Editing a minibinder against a blue copper protein

The target is a blue (type 1) copper domain-containing protein from Sphingomonadales.

Target sequence: MADAQVVEVELSNFDFTPSTIRLDADKAYALHIVNTASGGHDFTAPEFFAASRVAPEDVASVRDGQVELGGGQTATIHLVPSAGTFSLICTHTGHALLGMKGTIVVS

Starting binder: QRNFSRREKRRIFFSFREMVRKNFSLEEFRGLSREKAEALYSEFGRKNYGPEAARQLLPYLDEAVEVVLQ

Structure prediction before any mutation:
């Protein structure tokens, strides 16, 4: 926690920014997720979260590998990821079709 | 040639409206380009009624959009 690097991800209509999130394996991160849109979005990456050690205080914020954010909301998830390449989508029907997809690369 | 009764089309348009309202704010939906609105409607049709039905429903995009916005 004392040395966690902040990684910022913006949710918008209809993008993750950045769309490719690059992390180092076995390093501590504070994943800061910000929904700047007025409508709801989510950060869904079940394989990424399953391959990560999520801080106990943040486990409740990650339901079924998903962080749901209403308009203007933020969440911070403290985690240590394992190496891999993982899909990231918004699961709101239609949003991924409209471009709300990303990739998490942990090396 | 159209293969949908008036009643069937009405039910389909209301189902489309429900999906849109659950997943988009009105502002988000109004902000979609015609191409993106068509893609969304086509995907809805394919998912719920199959690819042939989705093709047959495409000419009714403007009516479906009107139902969403009412």
């Amino acid at each position: 926690m004392a040395d966690a690097q902040v990684v910022e991800v913006e949710l918008s209509n209809f993008d993750f920014t950045p769309s490719t999130i690059r992390l180092d394996a076995d390093k501590a991160y504070a994943l800061h997720i910000v929904n700047t849109a007025s409508g709801g979005h989510d950060f869904t990456a079940p394989e990424f979260f399953a391959a990560s050690r999520v801080a106990p205080e943040d486990v409740a914020s990650v339901r079924d590998g998903q962080v749901e954010l209403g308009g203007g909301q933020t969440a911070t998830i403290h985690l240590v990821p394992s190496a891999g390449t993982f899909s990231l989508i918004c699961t709101h029907t239609g949003h991924a079709l409209l471009g709300m997809k990303g990739t998490i690369v942990v090396s | 040639q159209r293969n949908f009764s008036r009643r069937e089309k009405r039910r389909i348009f209301f189902s489309f409206r429900e999906m849109v309202r659950k997943n988009f704010s009105l502002e988000e939906f109004r902000g979609l380009s015609r191409e993106k609105a068509e893609a969304l409607y086509s995907e809805f049709g394919r998912k719920n009624y199959g690819p042939e039905a989705a093709r047959q429903l495409l000419p009714y995009l403007d009516e479906a959009v009107e139902v969403v916005l009412q």

All structures and binding effects described here are computed, and none is measured.

1. The first mutant puts leucine in place of the binder's Lys9, in helix 1, and lysine in place of Ala39, in helix 3. The starting design has no reliable docked position, so neither old residue has contacts to report. The prediction is about level, the binder still finds no definite place on the target, and the starting design remains the parent sequence.

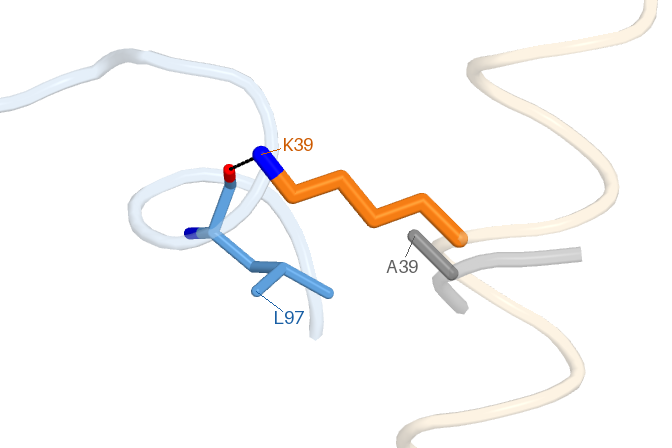
Lysine in place of Ala39 with target Leu97; close-ups show the old side chain in gray, the new one in orange and target residues in blue. In every panel, a dashed line is a polar contact in that particular model; the discussion ignores those that don't recur across predictions.

2. Next come phenylalanine in place of Glu28, in helix 2, and proline in place of the loop residue Leu32, neither with an established target partner. This mutant comes out behind in the prediction and is dropped. Its placement is uncertain too. Proline restricts the backbone and may strain the loop, but either edit could be responsible.

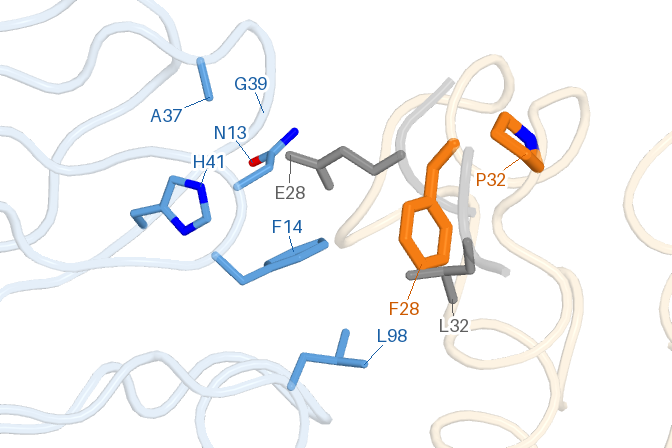
Phenylalanine in place of Glu28 and proline in place of Leu32, with target Asn13, Phe14, His41 and Leu98.

3. Leucine in place of Phe24, in a loop, is paired with aspartate in place of Glu28. Neither old side chain can be assigned a contact. The modelled interaction gets weaker, so the parent sequence stays. The edits remove an aromatic ring and shorten an acidic side chain, but without a dependable complex their effects cannot be traced.

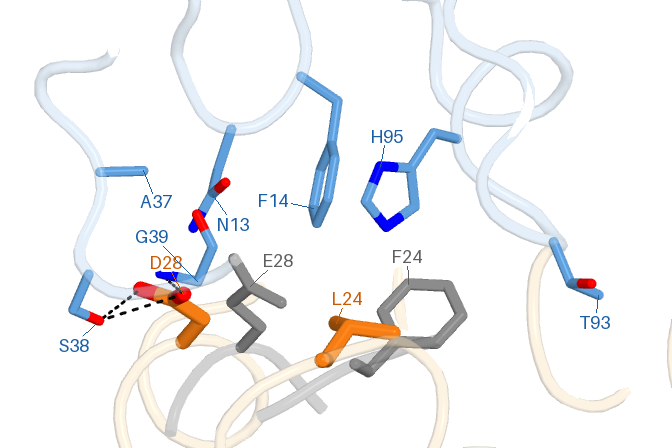
Leucine in place of Phe24 and aspartate in place of Glu28, with target Asn13, Phe14, Ser38 and His95.

4. Glycine in place of Ala39 is a single edit, at a helix 3 position with no defined contacts. It is expected to reduce affinity and is not kept. No clear binding mode appears. Glycine favors helices less than alanine and offers less nonpolar surface, and either could contribute.

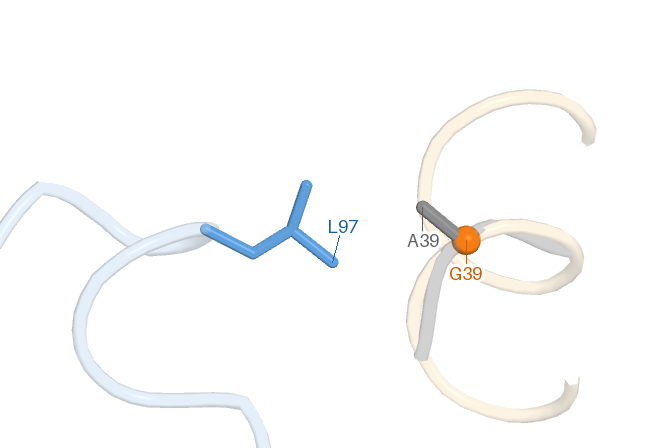
Glycine in place of Ala39 with target Leu97, the old binder overlaid on the new pose.

5. This mutant has alanine in place of Ser25, a loop residue just before helix 2 with no known partner on the target. It is predicted to bind worse and is set aside. The docking remains unresolved. Serine in such a spot often caps the start of a helix, so losing its hydroxyl might unsettle the binder itself.

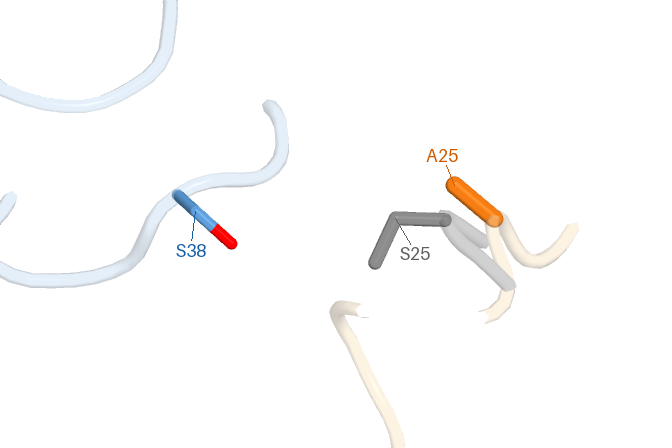
Alanine in place of Ser25, with target Ser38.

6. Tyrosine in place of Glu28 comes with lysine in place of Leu32, again with no trustworthy contacts for the old residues. The pair comes out behind in the prediction, leaving the parent sequence unchanged. Neither the new ring nor the new positive charge has a settled position against the target, so contacts offer no explanation.

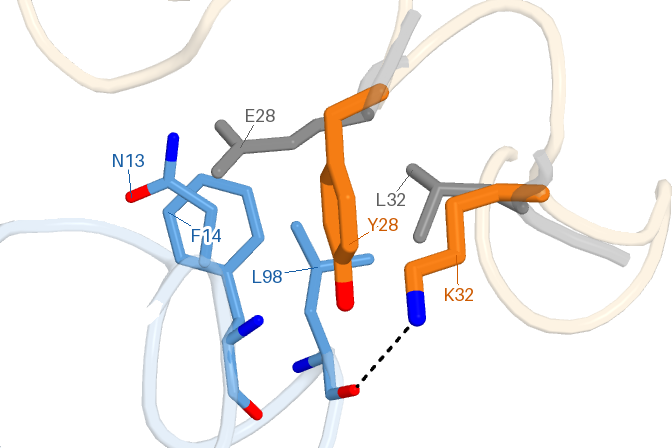
Tyrosine in place of Glu28 and lysine in place of Leu32, with target Asn13, Phe14 and Leu98, the old binder overlaid on the new pose.

7. Two loop residues without assigned contacts change together: glutamine in place of Phe24 and isoleucine in place of Leu32. The modelled interaction weakens and both edits are discarded. The complex is still poorly defined. Glutamine is the larger chemical departure, though this pairing cannot show which edit matters.

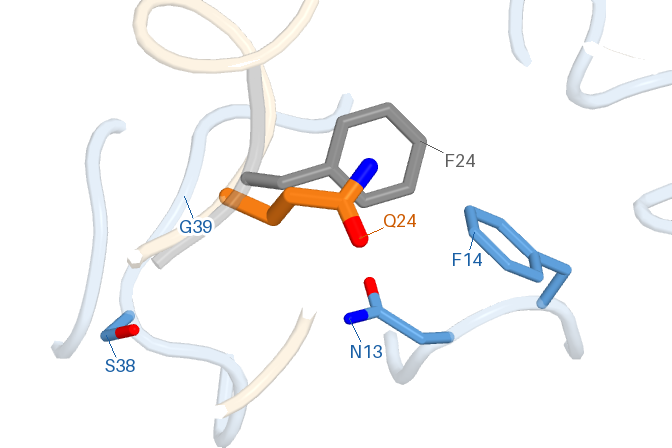
Glutamine in place of Phe24, with target Asn13, Phe14, Ser38 and Gly39.

8. Here glutamine in place of Phe24 stands alone, in the same unplaced parent sequence. This mutant is also predicted to bind worse and is dropped. It yields no reliable contacts, but it shows that this edit is enough to cause a predicted loss. A large nonpolar side chain is probably useful here.

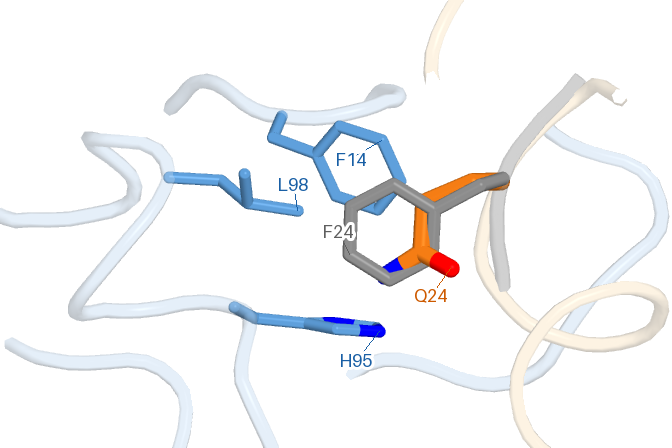
Glutamine in place of Phe24, with target Phe14, His95 and Leu98.

9. The edit is methionine in place of Glu28, the helix 2 residue that has no defined partner. The modelled interaction gets far stronger, and this mutant becomes the parent sequence. The binder now docks convincingly, with Met28 lying against the target's Asn13, Phe14, Gly39, His41 and His95. A flexible, uncharged side chain can probably mold itself to these rings and loops, whereas glutamate would pay a price for burying its charge.

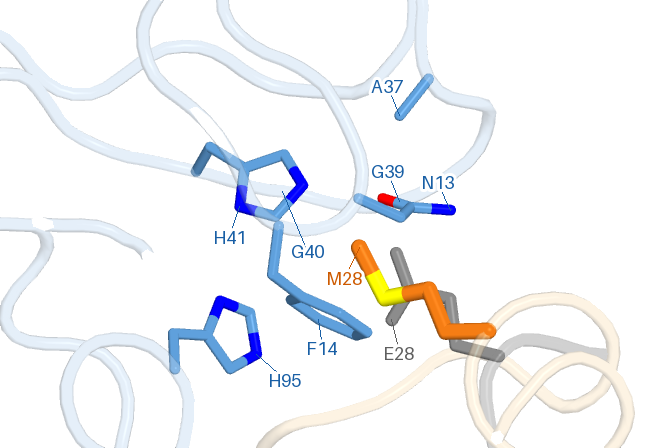
Methionine in place of Glu28, with target Asn13, Phe14, Gly39, His41 and His95.

10. Aspartate in place of Glu27 accompanies methionine in place of Ala39. Glu27, in helix 2, hydrogen bonds to the target's Ser38, while Ala39 just grazes the target's Leu97. The pair is expected to enhance affinity, and both edits join the parent sequence. Asp27 loses the hydrogen bond and only brushes Ser38, but Met39 rests properly against Leu97. The added nonpolar contact plausibly outweighs the lost bond, although neither edit is tested alone.

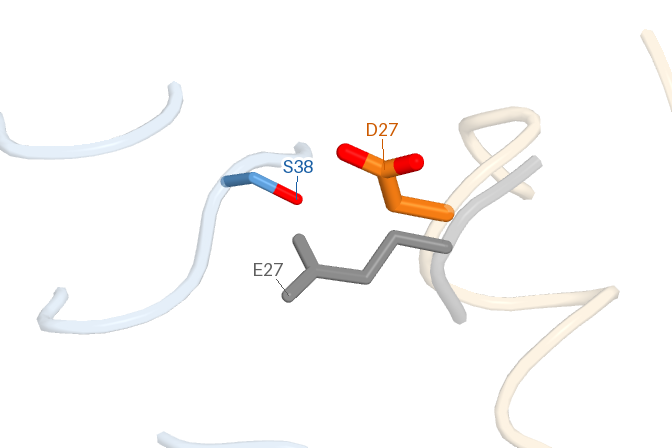
Aspartate in place of Glu27, with target Ser38.

11. This mutant carries alanine in place of Leu40, a helix 3 residue in only marginal contact with the target's Gly94 and Leu97. It comes out far behind in the prediction and is not kept. The binder no longer has a reliable docked position. Such light contacts hardly explain the loss, so Leu40 may also support the binder's own helix packing, where alanine would leave a gap.

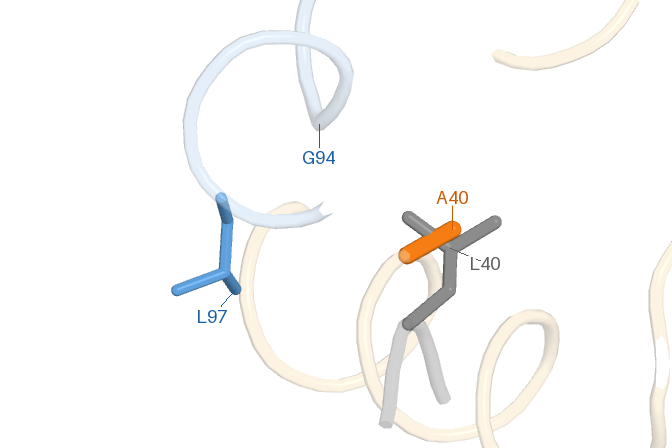
Alanine in place of Leu40, with target Gly94 and Leu97.

12. The edits are arginine in place of Glu18 and glutamine in place of Lys36. Glu18, in helix 1, makes no lasting target contact, and Lys36, in helix 3, leans on the target's Leu98. The mutant is predicted to bind better and takes over as the parent sequence. Arg18 likewise has no steady partner and Gln36 still meets Leu98, so the contacts do not explain the gain. A neutral residue may sit more easily beside leucine, or the charge reversal at position 18 may help indirectly.

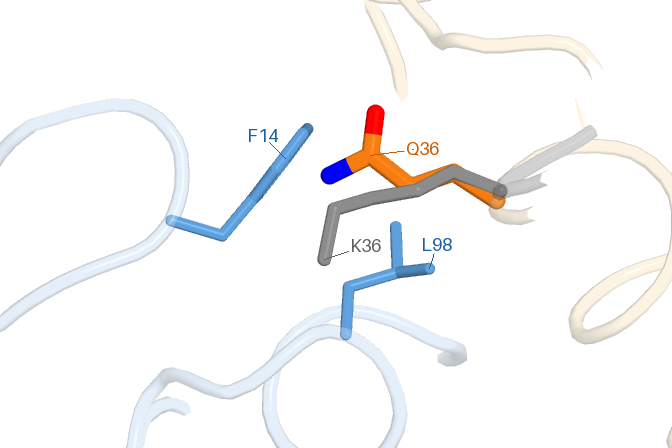
Glutamine in place of Lys36, with target Phe14 and Leu98.

13. Phenylalanine in place of Leu40 enlarges the side chain that skims the target's Gly94 and Leu97. The modelled interaction gets much weaker, and leucine stays. The defined binding mode disappears, as it does with alanine. Since both a smaller and a larger nonpolar residue fare badly, this position probably demands a close fit of shape.

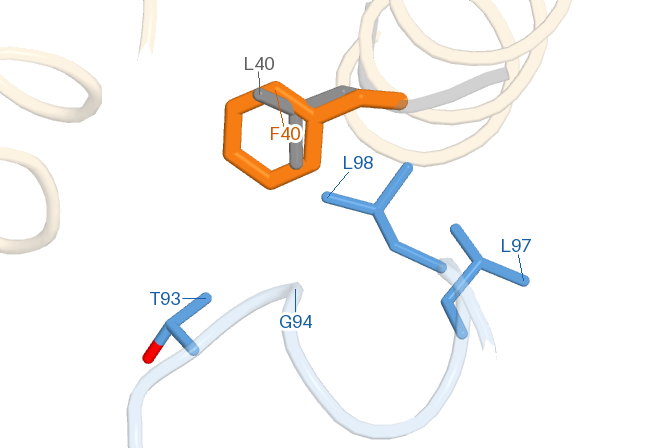
Phenylalanine in place of Leu40, with target Thr93, Gly94, Leu97 and Leu98.

14. Valine in place of Asn3 is combined with lysine in place of Met39. Asn3 sits in a loop with no persistent target contact, while Met39 lies against the target's Leu97. Predicted binding is essentially unchanged, and the parent sequence is retained. Val3 gains no partner, and Lys39 keeps the contact with Leu97. Lysine's hydrocarbon stem can probably stand in for methionine while its charged tip stays in water.

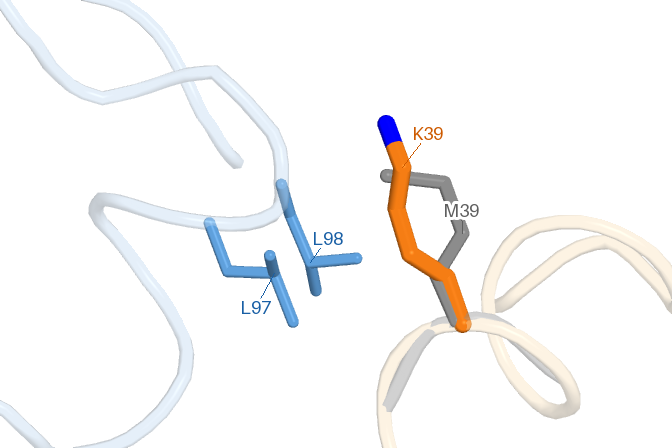
Lysine in place of Met39, with target Leu97 and Leu98.

15. This mutant has glutamate in place of Leu32 and valine in place of Leu40. Leu32 rests on the target's Phe14, and Leu40 lightly touches Gly94 and Leu97. The edits are expected to reduce affinity sharply and are dropped. The docking becomes uncertain. Glutamate would bring a charge to an aromatic surface, and valine is shorter and less suited to a helix than leucine, so either could account for the result.

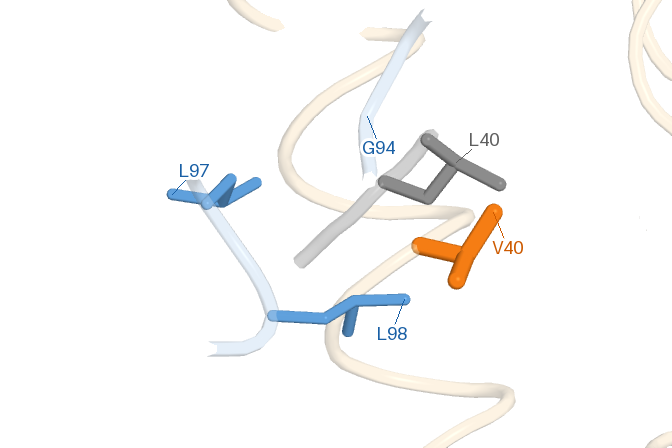
Valine in place of Leu40, with target Gly94, Leu97 and Leu98.

16. Leucine in place of Met28 comes with methionine in place of Gln36. Met28 nestles among the target's Asn13, Phe14, Gly39, His41 and His95, and Gln36 contacts Leu98. The mutant falls far behind in the prediction, so the parent sequence stands. No dependable complex remains. Branched leucine may be unable to follow methionine's slender path, though the edit at position 36 could share the blame.

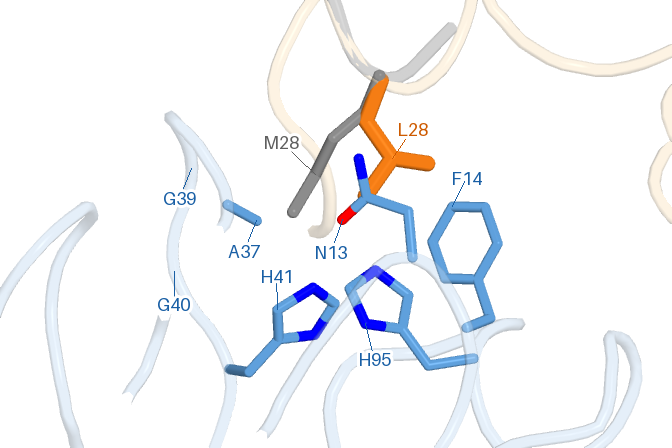
Leucine in place of Met28, with target Asn13, Phe14, Gly39, His41 and His95, the mutant overlaid on the earlier design's pose.

17. Here the edits are leucine in place of Phe24 and asparagine in place of Asp27. Phe24 presses against the target's Phe14, Gly94, His95 and Leu98, whereas Asp27 only brushes Ser38. The mutant is predicted to bind far worse and is discarded. It has no secure placement. Losing the ring is the likelier cause, given its broad contact and the earlier result for glutamine, but asparagine's share is unknown.

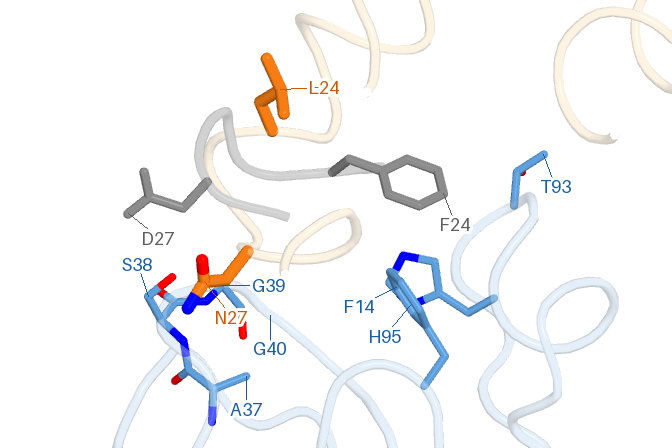
Leucine in place of Phe24 and asparagine in place of Asp27, with target Phe14, Ser38, Thr93 and His95, the mutant overlaid on the earlier design's pose.

18. Tyrosine in place of Met28 is paired with glutamine in place of Met39. Met28 occupies the patch around the target's Phe14, His41 and His95, and Met39 covers Leu97. The modelled interaction becomes much weaker, and neither edit is kept. The binder again loses its defined position. Position 39 appears to tolerate lysine, so suspicion falls mainly on the bulky, rigid tyrosine, though the edits are not separated.

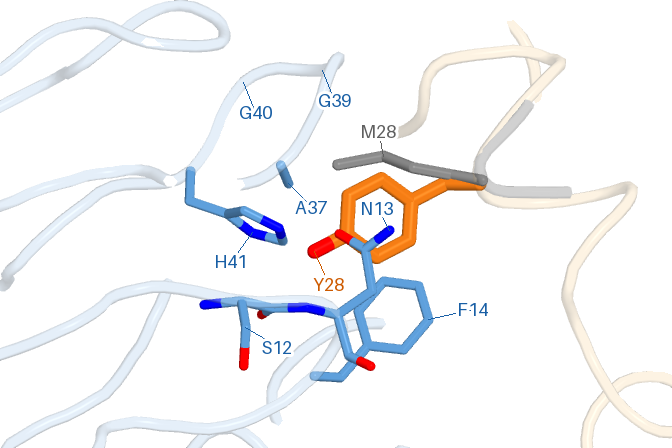
Tyrosine in place of Met28, with target Asn13, Phe14, Gly39 and His41, the mutant overlaid on the earlier design's pose.

The best design overall is mutant 12, which carries Arg18, Asp27, Met28, Gln36 and Met39. It comes out far ahead of the starting design in the prediction and has a confidently modelled interface.

Final binder: QRNFSRREKRRIFFSFRRMVRKNFSLDMFRGLSREQAEMLYSEFGRKNYGPEAARQLLPYLDEAVEVVLQ

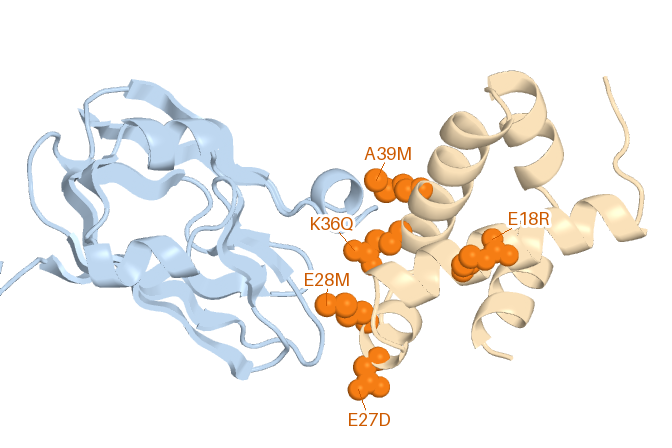
The whole final complex, with the target in pale blue, the binder in pale orange and side chains that differ from the start as orange spheres.

The predictions favor a binder that covers the target's Phe14, His95, Leu97 and Leu98 with well-fitted, mostly nonpolar side chains. The clearest preference is methionine at binder position 28, reaching between Asn13, Phe14, Gly39, His41 and His95. Next to it, they favor the aromatic Phe24 against the target's Phe14, Gly94, His95 and Leu98, with Leu32 also covering Phe14.

In binder helix 3, the preferred residues are leucine at 40, despite its slight contact, and a long side chain such as methionine or lysine at 39, facing the target's Leu97. Gln36 meets Leu98 and Glu43 adds contact with Leu97. In helix 1, Met19 and Asn23 lie against the target's Thr93. Asn23 also hydrogen bonds to the backbone of Thr93 and, through its own backbone, to His95. Met19, Asn23 and Glu43 are never edited, so their importance is inferred from the model alone.

The predictions argue against resizing Leu40, removing the ring at 24, and putting glycine at 39 or alanine at 25. Acidic, branched or aromatic residues at 28 and replacements for Leu32 also look unfavorable, though those substitutions always come with a second edit.